A Nanobody Against a Bacillota Prophage Protein: Side Chains at the Interface

The target is a prophage protein from Bacillota, possibly one domain of a longer chain. The binder, a nanobody, covers a surface made of a loop and neighbouring strands. The loop offers small residues, a serine and a lysine; the strands add tyrosine, leucine, a glutamate and a prominent arginine. This is a mixed surface, greasy in places and largely positive at its charged points. Structures and binding outcomes alike come from a prediction model, not from measurement, so whether any of these designs really binds is unknown.

Target sequence: MYVNKESVKEKNFLASAKYQNFTEQVDDTGIKADEKGRKIVQAGTVYKKGEKAIGLVFADVDVTYGPQPAAIMVEGYVLEARLPAVVSSEDKATMTGIKFR

Starting nanobody sequence: QVQLQESGGGLVQAGGSLRLSCAASGNISNIVETGWYRQAPGKERELVASIFELGYTDYADSVKGRFTISRDNAKNTVYLQMNSLKPEDTAVYYCAAEDYDLAIPGGNGEDRFNYWGQGTQVTVSS

The predicted pose of the binder on its target:
Amino acid sequence: MYVNKESVKEKNFLASAKYQNFTEQVDDTGIKADEKGRKIVQAGTVYKKGEKAIGLVFADVDVTYGPQPAAIMVEGYVLEARLPAVVSSEDKATMTGIKFR
Amino acid sequence: QVQLQESGGGLVQAGGSLRLSCAASGNISNIVETGWYRQAPGKERELVASIFELGYTDYADSVKGRFTISRDNAKNTVYLQMNSLKPEDTAVYYCAAEDYDLAIPGGNGEDRFNYWGQGTQVTVSS
């Protein structure tokens, strides 16, 4: 069992406590195992359904043993500089419920 | 509906200090960001500082290290402490607030702010 002690990360990128999450399946596509053999999808990673970005992964998701249901933030306010990667203008345009500040 | 009332402006000598207040009233539970803008004569209005609901603050480069934004939730008041004032800080200062229920998708600039105060004059003499 992996205990993610970085719950602060999901709060670190929030500018407001006002958000909404949907549950989605998060799989290991494109995820490389770390030195301990774990596959982690980082909080704040863009989540796509097909080719469309629909939201941000809300908290770290351990997908080492296959797909996991996880919270995807679809509405809310985020501090863009605290996200794990630069979010493209194309992806921002389809995540209409998220305000990048 | 939210009402914003600025106070604390005035005339001060260069190097001096002022503290601006922005008192908010009305349906304030959905305010996610409060900010201070200023407009000097002949210039466009610019963001000076802002504070988010969860406490993150942002500052214009021209005021970093001299100005501090803070909030007193018990009084529903946002403050701008302005130290080491320069003549270039002379402007009308406006308080502005963004409401979650009125948010415009993609709005990143001044247009994200739904409520504005009437402004308070700050004049810094040399």

In the starting design, the first parent sequence, the binder's three variable loops share the work. In the first, Val32 lies against the target's Ser16 and Tyr77, and Glu33 forms a salt bridge with the target's Arg101. In the second, Phe52, Glu53, Leu54 and Tyr56 cover the target's loop from Leu14 to Lys18 and reach Leu79, Arg82 and Arg101. In the third, Glu98 pairs with the target's Arg101 and hydrogen-bonds to Tyr77, while Tyr100 covers Lys18 and Tyr77.

The first design has arginine in place of Glu53, isoleucine in place of Leu54 and leucine in place of Asn108. Glu53 hydrogen-bonds to the target's Ser16 and forms a salt bridge with its Lys18; Leu54 nestles among Leu14, Ala15, Ser16 and Ala17; Asn108 only grazes Phe100 and Arg101. If the binder undergoes these three replacements, its complex with the target is predicted to form far less readily, and the parent sequence stays. The model finds no reliable placement, so new contacts cannot be read. One likely contributor is the charge reversal at position 53, which sets arginine near the target's lysine.

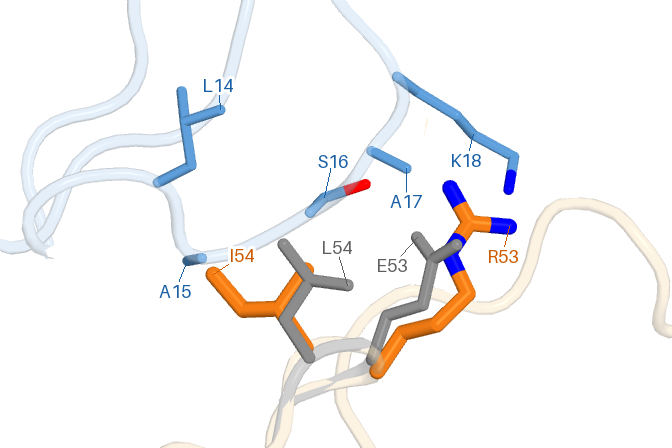
Arginine in place of Glu53 and isoleucine in place of Leu54, laid onto the earlier design's pose, with old side chains gray, new ones orange and the target's Leu14, Ala15, Ser16, Ala17 and Lys18 blue. Only one of the repeated predictions is pictured each time, with dashes for its possible hydrogen bonds; the description keeps to bonds found in a majority of the models.

The next design has glutamine in place of Asn114, a third-loop residue with no lasting contact with the target. Binding-wise, the variant is predicted to be about unchanged, and the parent sequence stays. Gln114 makes no lasting contact either, although the binder's Ala103 now rests on the target's Lys99. The likely reason is simple: one uncharged polar side chain replaces another, away from the target.

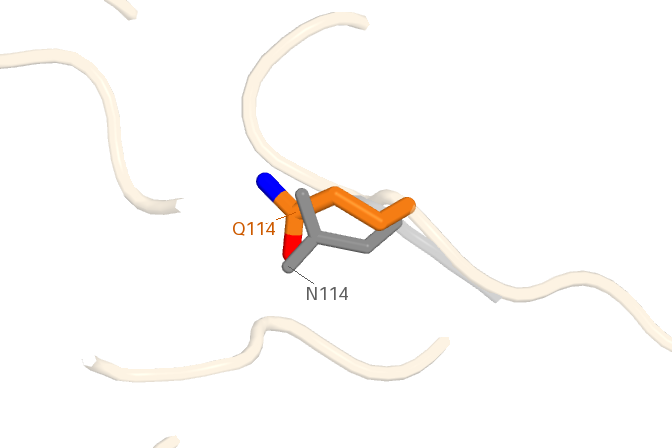
Glutamine in place of Asn114, with no target residue close enough to be drawn.

Now come leucine in place of Glu53, tryptophan in place of Asp99 and tyrosine in place of Arg112. Glu53 holds the target's Ser16 and Lys18, Asp99 only brushes Tyr77, and Arg112 lies against Arg101 although both are positive. Relative to the parent sequence, this variant probably binds far worse, and it is not carried forward. Again the model settles on no dependable pose. Leucine can offer neither the charge nor the hydrogen bond of Glu53, which may contribute, but the three replacements are not separated here.

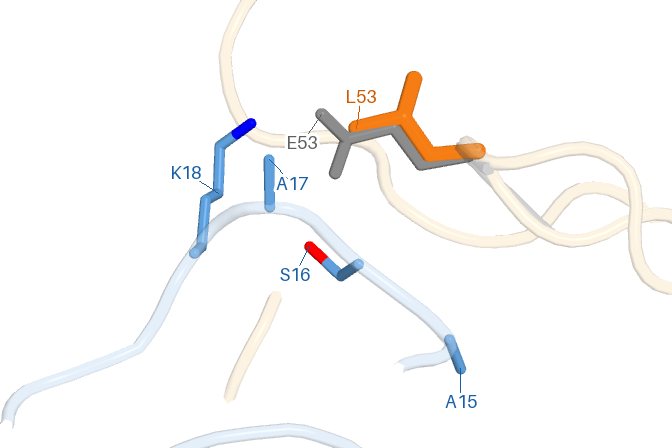
Leucine in place of Glu53, laid onto the earlier design's pose, near the target's Ala15, Ser16, Ala17 and Lys18.

Another design makes only one of those replacements, tyrosine in place of Arg112, the residue resting against the target's Arg101. In this variant, the predicted bond with the target is about as strong as in the parent sequence, which stays. Tyr112 still covers Arg101, and Ala103 gains contact with Lys99, while Ser29 and Asn30 lose their contacts with Lys18 and Tyr100 loses its hydrogen bond to Glu75. An aromatic ring can plausibly lie against arginine without adding a like charge. The preceding drop therefore more likely stems from position 53, position 99 or the two together.

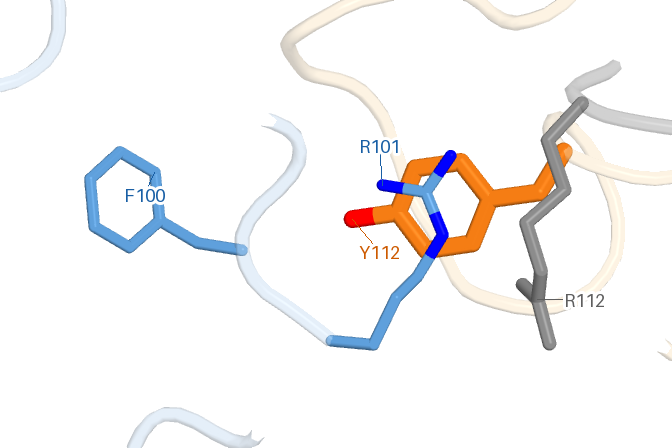
Tyrosine in place of Arg112, beside the target's Phe100 and Arg101.

The following design has arginine in place of Phe52, histidine in place of Gly107 and aspartate in place of Asn108. Phe52 lies against the target's Ala15, Leu79 and Arg101; the backbone of Gly107 hydrogen-bonds to Arg101; Asn108 grazes Phe100 and Arg101. If the binder undergoes these replacements, its complex is expected to form far less readily, and the parent sequence stays. No trustworthy pose emerges. Arginine at position 52 would bring positive charge towards the target's Arg101, a plausible cause that this combination cannot confirm.

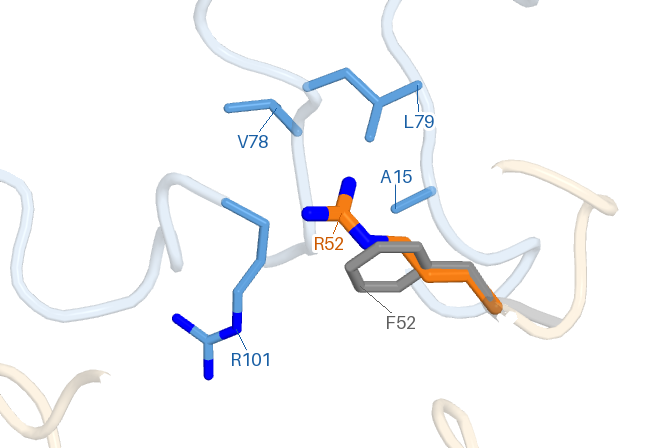
Arginine in place of Phe52, laid onto the earlier design's pose, near the target's Ala15, Val78, Leu79 and Arg101.

Next, alanine stands in place of Ser29, glycine in place of Val32 and leucine in place of Arg112. The backbone of Ser29 hydrogen-bonds to the target's Lys18, Val32 lies against Ser16 and Tyr77, and Arg112 covers Arg101. Binding-wise, this variant is predicted to be far impaired, leaving the parent sequence in place. The pose is too uncertain to show what replaces these contacts. Glycine has no side chain with which to cover Ser16 and Tyr77, a possible part of the loss.

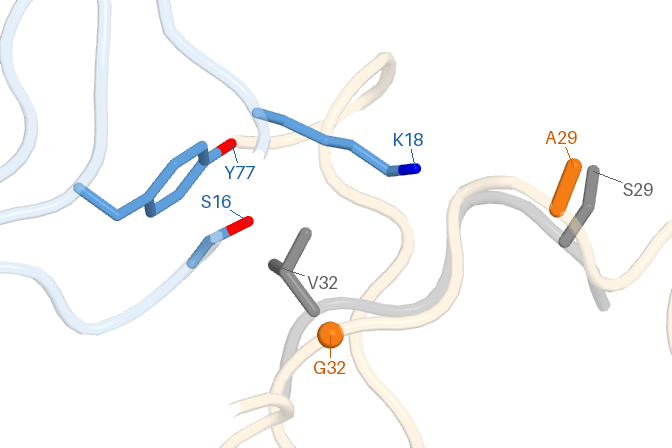
Glycine in place of Val32 and alanine in place of Ser29, near the target's Ser16, Lys18 and Tyr77.

The next design has proline in place of Val32, leucine in place of Phe52 and isoleucine in place of Leu54. All three old residues touch the target: Val32 at Ser16 and Tyr77, Phe52 at Ala15, Leu79 and Arg101, and Leu54 along the loop from Leu14 to Ala17, with a backbone-to-backbone hydrogen bond to Ala15. Relative to the parent sequence, the variant probably binds far worse and is set aside. Without a confident placement, the contacts do not explain which replacement matters most.

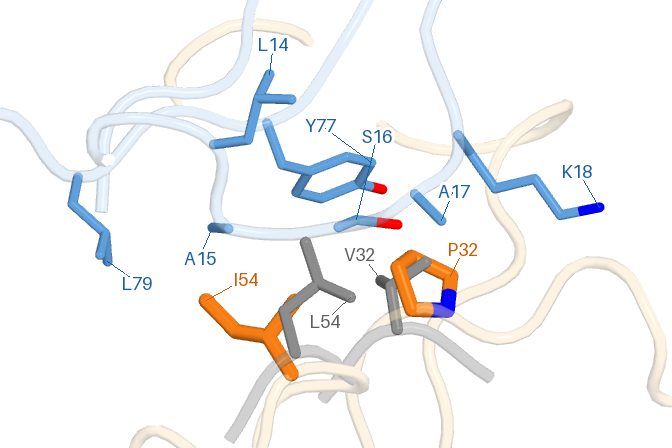
Isoleucine in place of Leu54 and proline in place of Val32, near the target's Leu14, Ala15, Ser16, Ala17, Lys18, Tyr77 and Leu79.

A single replacement follows: arginine in place of Phe52, which covers the target's Ala15, Leu79 and Arg101. In this variant, the bond with the target is predicted to be far weaker than in the parent sequence, which remains. The model no longer places the complex with confidence. This replacement alone is thus enough for a large predicted loss, probably because a positive side chain takes the place of an aromatic one close to the target's Arg101.

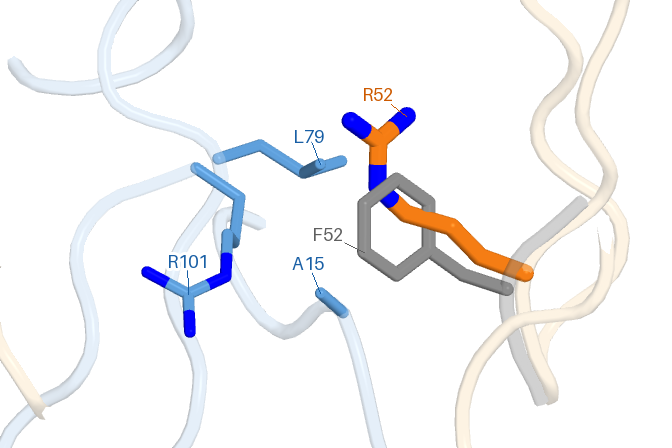
Arginine in place of Phe52, near the target's Ala15, Leu79 and Arg101.

The next design combines leucine in place of Phe52, aspartate in place of Glu53 and glutamate in place of Asp101. Phe52 and Glu53 make the contacts already described; Asp101 has no lasting contact with the target. If the binder undergoes these replacements, its complex is predicted to form more readily, and this variant becomes the parent sequence. Leu52 keeps only Ala15. Asp53 keeps Ser16 and gives up the salt bridge with Lys18, but its side chain now hydrogen-bonds to the backbone of Ala17. Elsewhere, Asn30 hydrogen-bonds to Lys18 and Tyr56 to Arg82. The shorter acid may suit the loop better, though the three replacements arrive together.

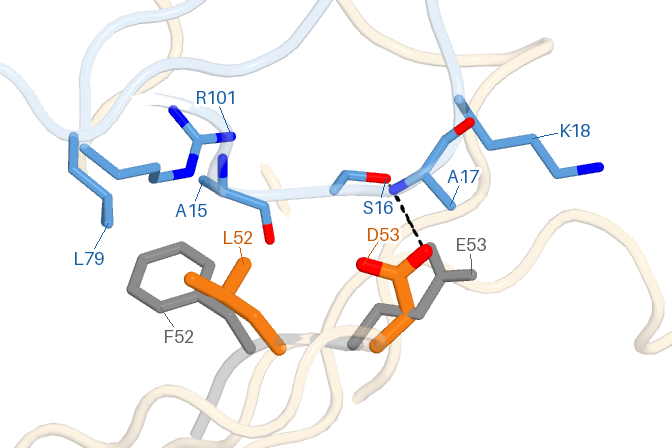
Aspartate in place of Glu53 and leucine in place of Phe52, near the target's Ala15, Ser16, Ala17, Lys18, Leu79 and Arg101.

On this new parent, a design has proline in place of Leu52, glutamate in place of Asp53 and glutamine in place of Asn114. Leu52 touches the target's Ala15, Asp53 holds Ser16 and the backbone of Ala17, and Asn114 touches nothing steadily. Binding-wise, the variant is predicted to be far impaired, and the parent sequence stays. No reliable pose is available to explain the loss. Since glutamine at position 114 was nearly neutral in the starting design, positions 52 and 53 are the likelier sources.

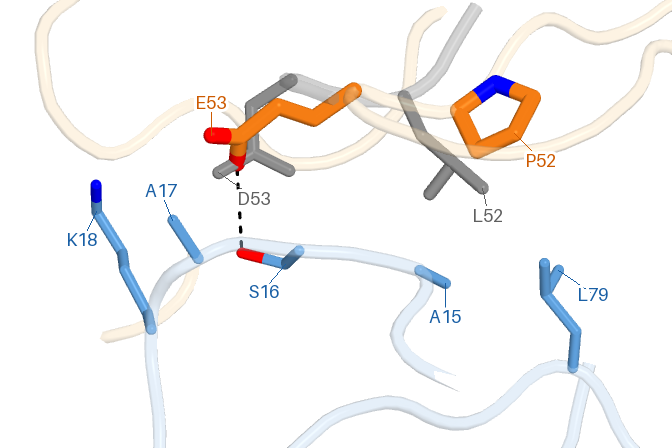
Glutamate in place of Asp53 and proline in place of Leu52, near the target's Ala15, Ser16, Ala17, Lys18 and Leu79.

Another design has only threonine in place of Asp53, the residue bound to Ser16 and the backbone of Ala17. Relative to the parent sequence, it probably binds far worse, so it is not adopted. Thr53 makes no lasting contact with the target. Threonine is polar but uncharged, which suggests that polarity alone does not replace the acid here.

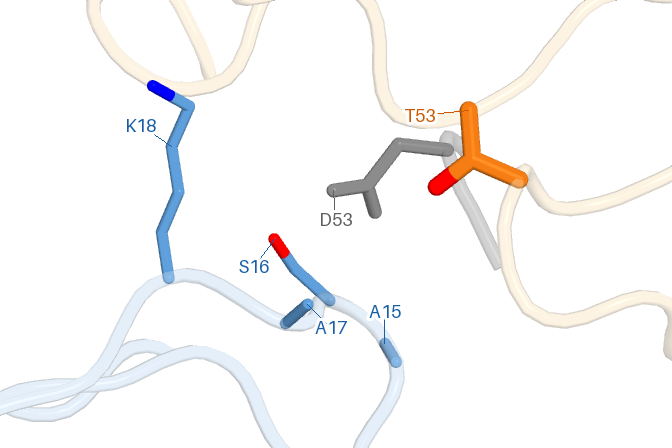
Threonine in place of Asp53, near the target's Ala15, Ser16, Ala17 and Lys18.

Next comes phenylalanine in place of Leu52, which touches only the target's Ala15. In this variant, the bond with the target is predicted to be stronger than in the parent sequence, and it becomes the new parent. Phe52 keeps Ala15 and also covers Arg101, probably because its larger aromatic side chain offers more surface. Leucine is therefore unlikely to have been the source of the earlier gain, which points instead to Asp53, Glu101 or both.

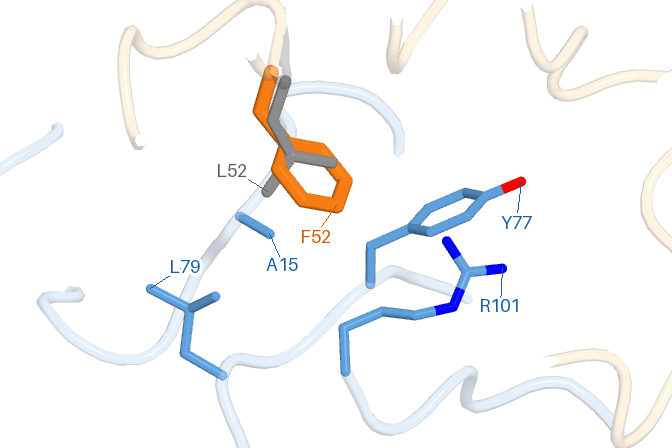
Phenylalanine in place of Leu52, near the target's Ala15, Tyr77, Leu79 and Arg101.

The next design has tyrosine in place of Asn30, methionine in place of Thr34 and glutamine in place of Asn114. Asn30 hydrogen-bonds to the target's Lys18; the other two have no lasting contact. If the binder undergoes these replacements, its complex is expected to form more readily, and the variant becomes the parent sequence. Tyr30 lies against Lys18, while Met34 and Gln114 still touch nothing steadily. A larger aromatic side chain may cover the lysine better, but a contribution from Met34 cannot be excluded.

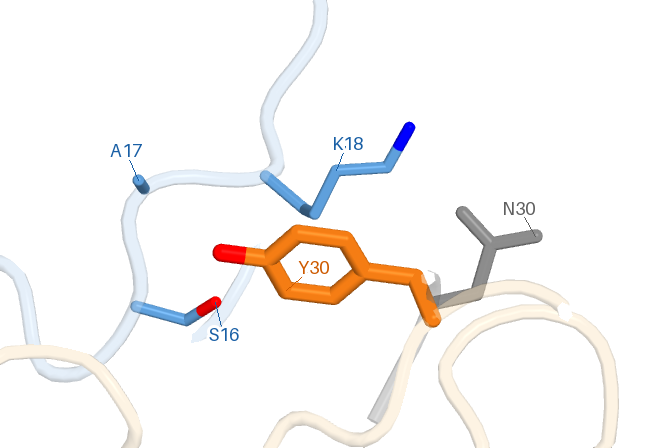
Tyrosine in place of Asn30, near the target's Ser16, Ala17 and Lys18.

A further design has phenylalanine in place of Val32, leucine in place of Asp53 and isoleucine in place of Ala103. Val32 lies against the target's Ser16, Lys18 and Tyr77, Asp53 holds Ser16 and the backbone of Ala17, and Ala103 rests on Lys99. Binding-wise, this variant is predicted to be far impaired, and the parent sequence stays. The pose is not dependable. Leucine cannot make the hydrogen bonds of Asp53, a likely contributor among three changes.

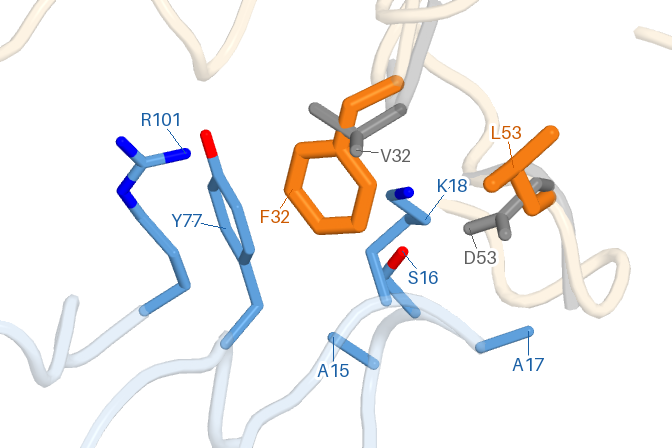
Phenylalanine in place of Val32 and leucine in place of Asp53, laid onto the earlier design's pose, near the target's Ala15, Ser16, Ala17, Lys18, Tyr77 and Arg101.

The next design has asparagine in place of Tyr30, glycine in place of Phe52 and glutamate in place of Asp53. Tyr30 covers the target's Lys18, Phe52 covers Ala15, Tyr77 and Arg101, and Asp53 binds Ser16 and Ala17. Relative to the parent sequence, the variant probably binds far worse and is not kept. Asn30 only skims Lys18, Gly52 touches nothing steadily, and the salt bridge between the binder's Glu33 and Arg101 disappears. Glu53 keeps its hydrogen bonds to Ser16 and the backbone of Ala17, so the missing aromatic side chains are a likelier cause.

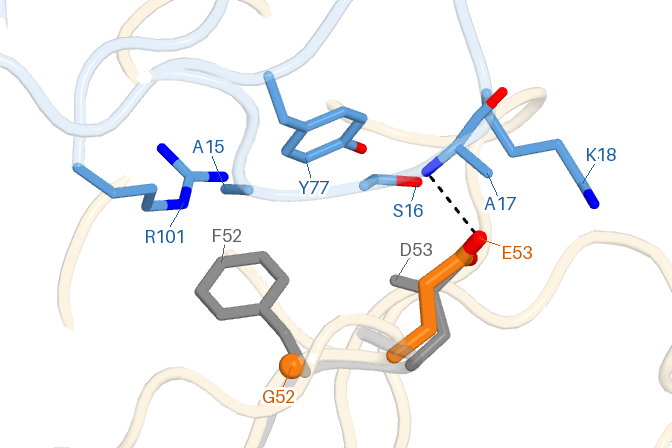
Glutamate in place of Asp53 and glycine in place of Phe52, near the target's Ala15, Ser16, Ala17, Lys18, Tyr77 and Arg101.

Another design has methionine in place of Tyr30, glutamate in place of Asp53 and alanine in place of Gly107. Tyr30 covers Lys18, Asp53 binds Ser16 and the backbone of Ala17, and the backbone of Gly107 hydrogen-bonds to Arg101. In this variant, the bond with the target is predicted to be far weaker than in the parent sequence, which is retained. Met30 still covers Lys18, but Glu53 loses the backbone of Ala17 and Ala107 merely grazes Arg101. Those lost hydrogen bonds may matter, although new contacts appear elsewhere and the contacts do not settle the cause.

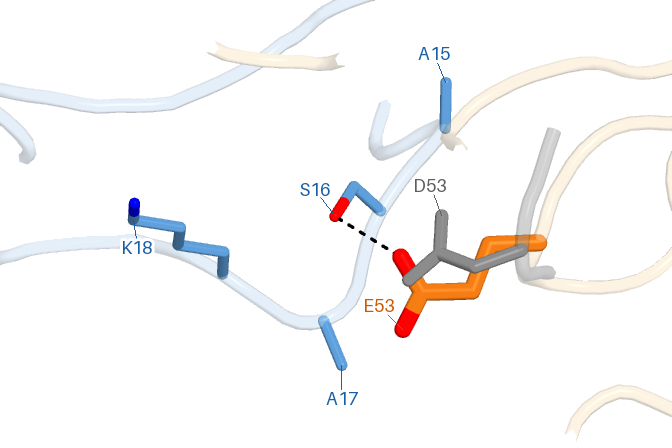
Glutamate in place of Asp53, near the target's Ala15, Ser16, Ala17 and Lys18.

The best design overall is the parent sequence that remains, with Tyr30, Met34, Asp53, Glu101 and Gln114 where the starting design has asparagine, threonine, glutamate, aspartate and asparagine. Phe52 is the same as at the start. It is predicted to bind far better than the starting design.

Final nanobody sequence: QVQLQESGGGLVQAGGSLRLSCAASGNISYIVEMGWYRQAPGKERELVASIFDLGYTDYADSVKGRFTISRDNAKNTVYLQMNSLKPEDTAVYYCAAEDYELAIPGGNGEDRFQYWGQGTQVTVSS

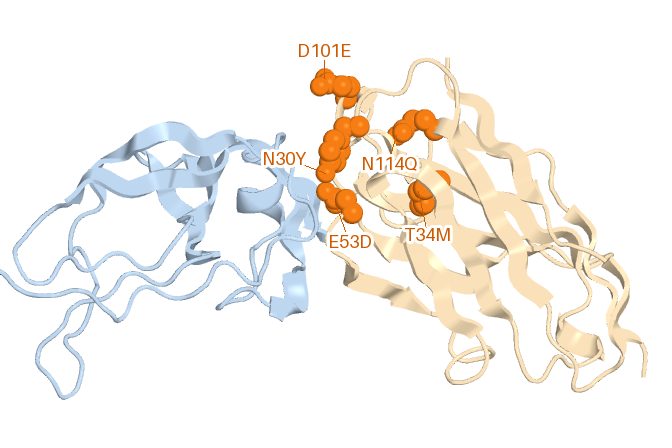
The whole final complex, with the target pale blue, the binder pale orange and the side chains that differ from the start shown as orange spheres.

The predictions favor a binder that matches each part of this surface with a different kind of side chain. Position 52 wants a large aromatic residue against the target's Ala15 and Arg101: phenylalanine is favored over leucine, and arginine alone brings a large predicted loss. Position 53 wants an acid for Ser16 and the backbone of Ala17. Threonine alone is strongly disfavored, and arginine or leucine appears only in combinations that fare far worse. Aspartate looks preferable to glutamate, but that comparison is never made alone.

At position 30, tyrosine over Lys18 is a reasonable choice, with its own share of the gain unproven. Val32 and Leu54 supply greasy contact, and every design that replaces either is predicted to be far worse, always alongside other changes. The same caution applies to Gly107, whose backbone meets Arg101. Glu33 and Glu98 answer the positive charge of Arg101 and are best kept, a judgement resting on their contacts since neither is varied. Position 112 tolerates tyrosine and position 114 glutamine, at least in the starting design. Above all, the predictions advise against adding positive charge beside Arg101 at position 52, and against giving up the acid at position 53.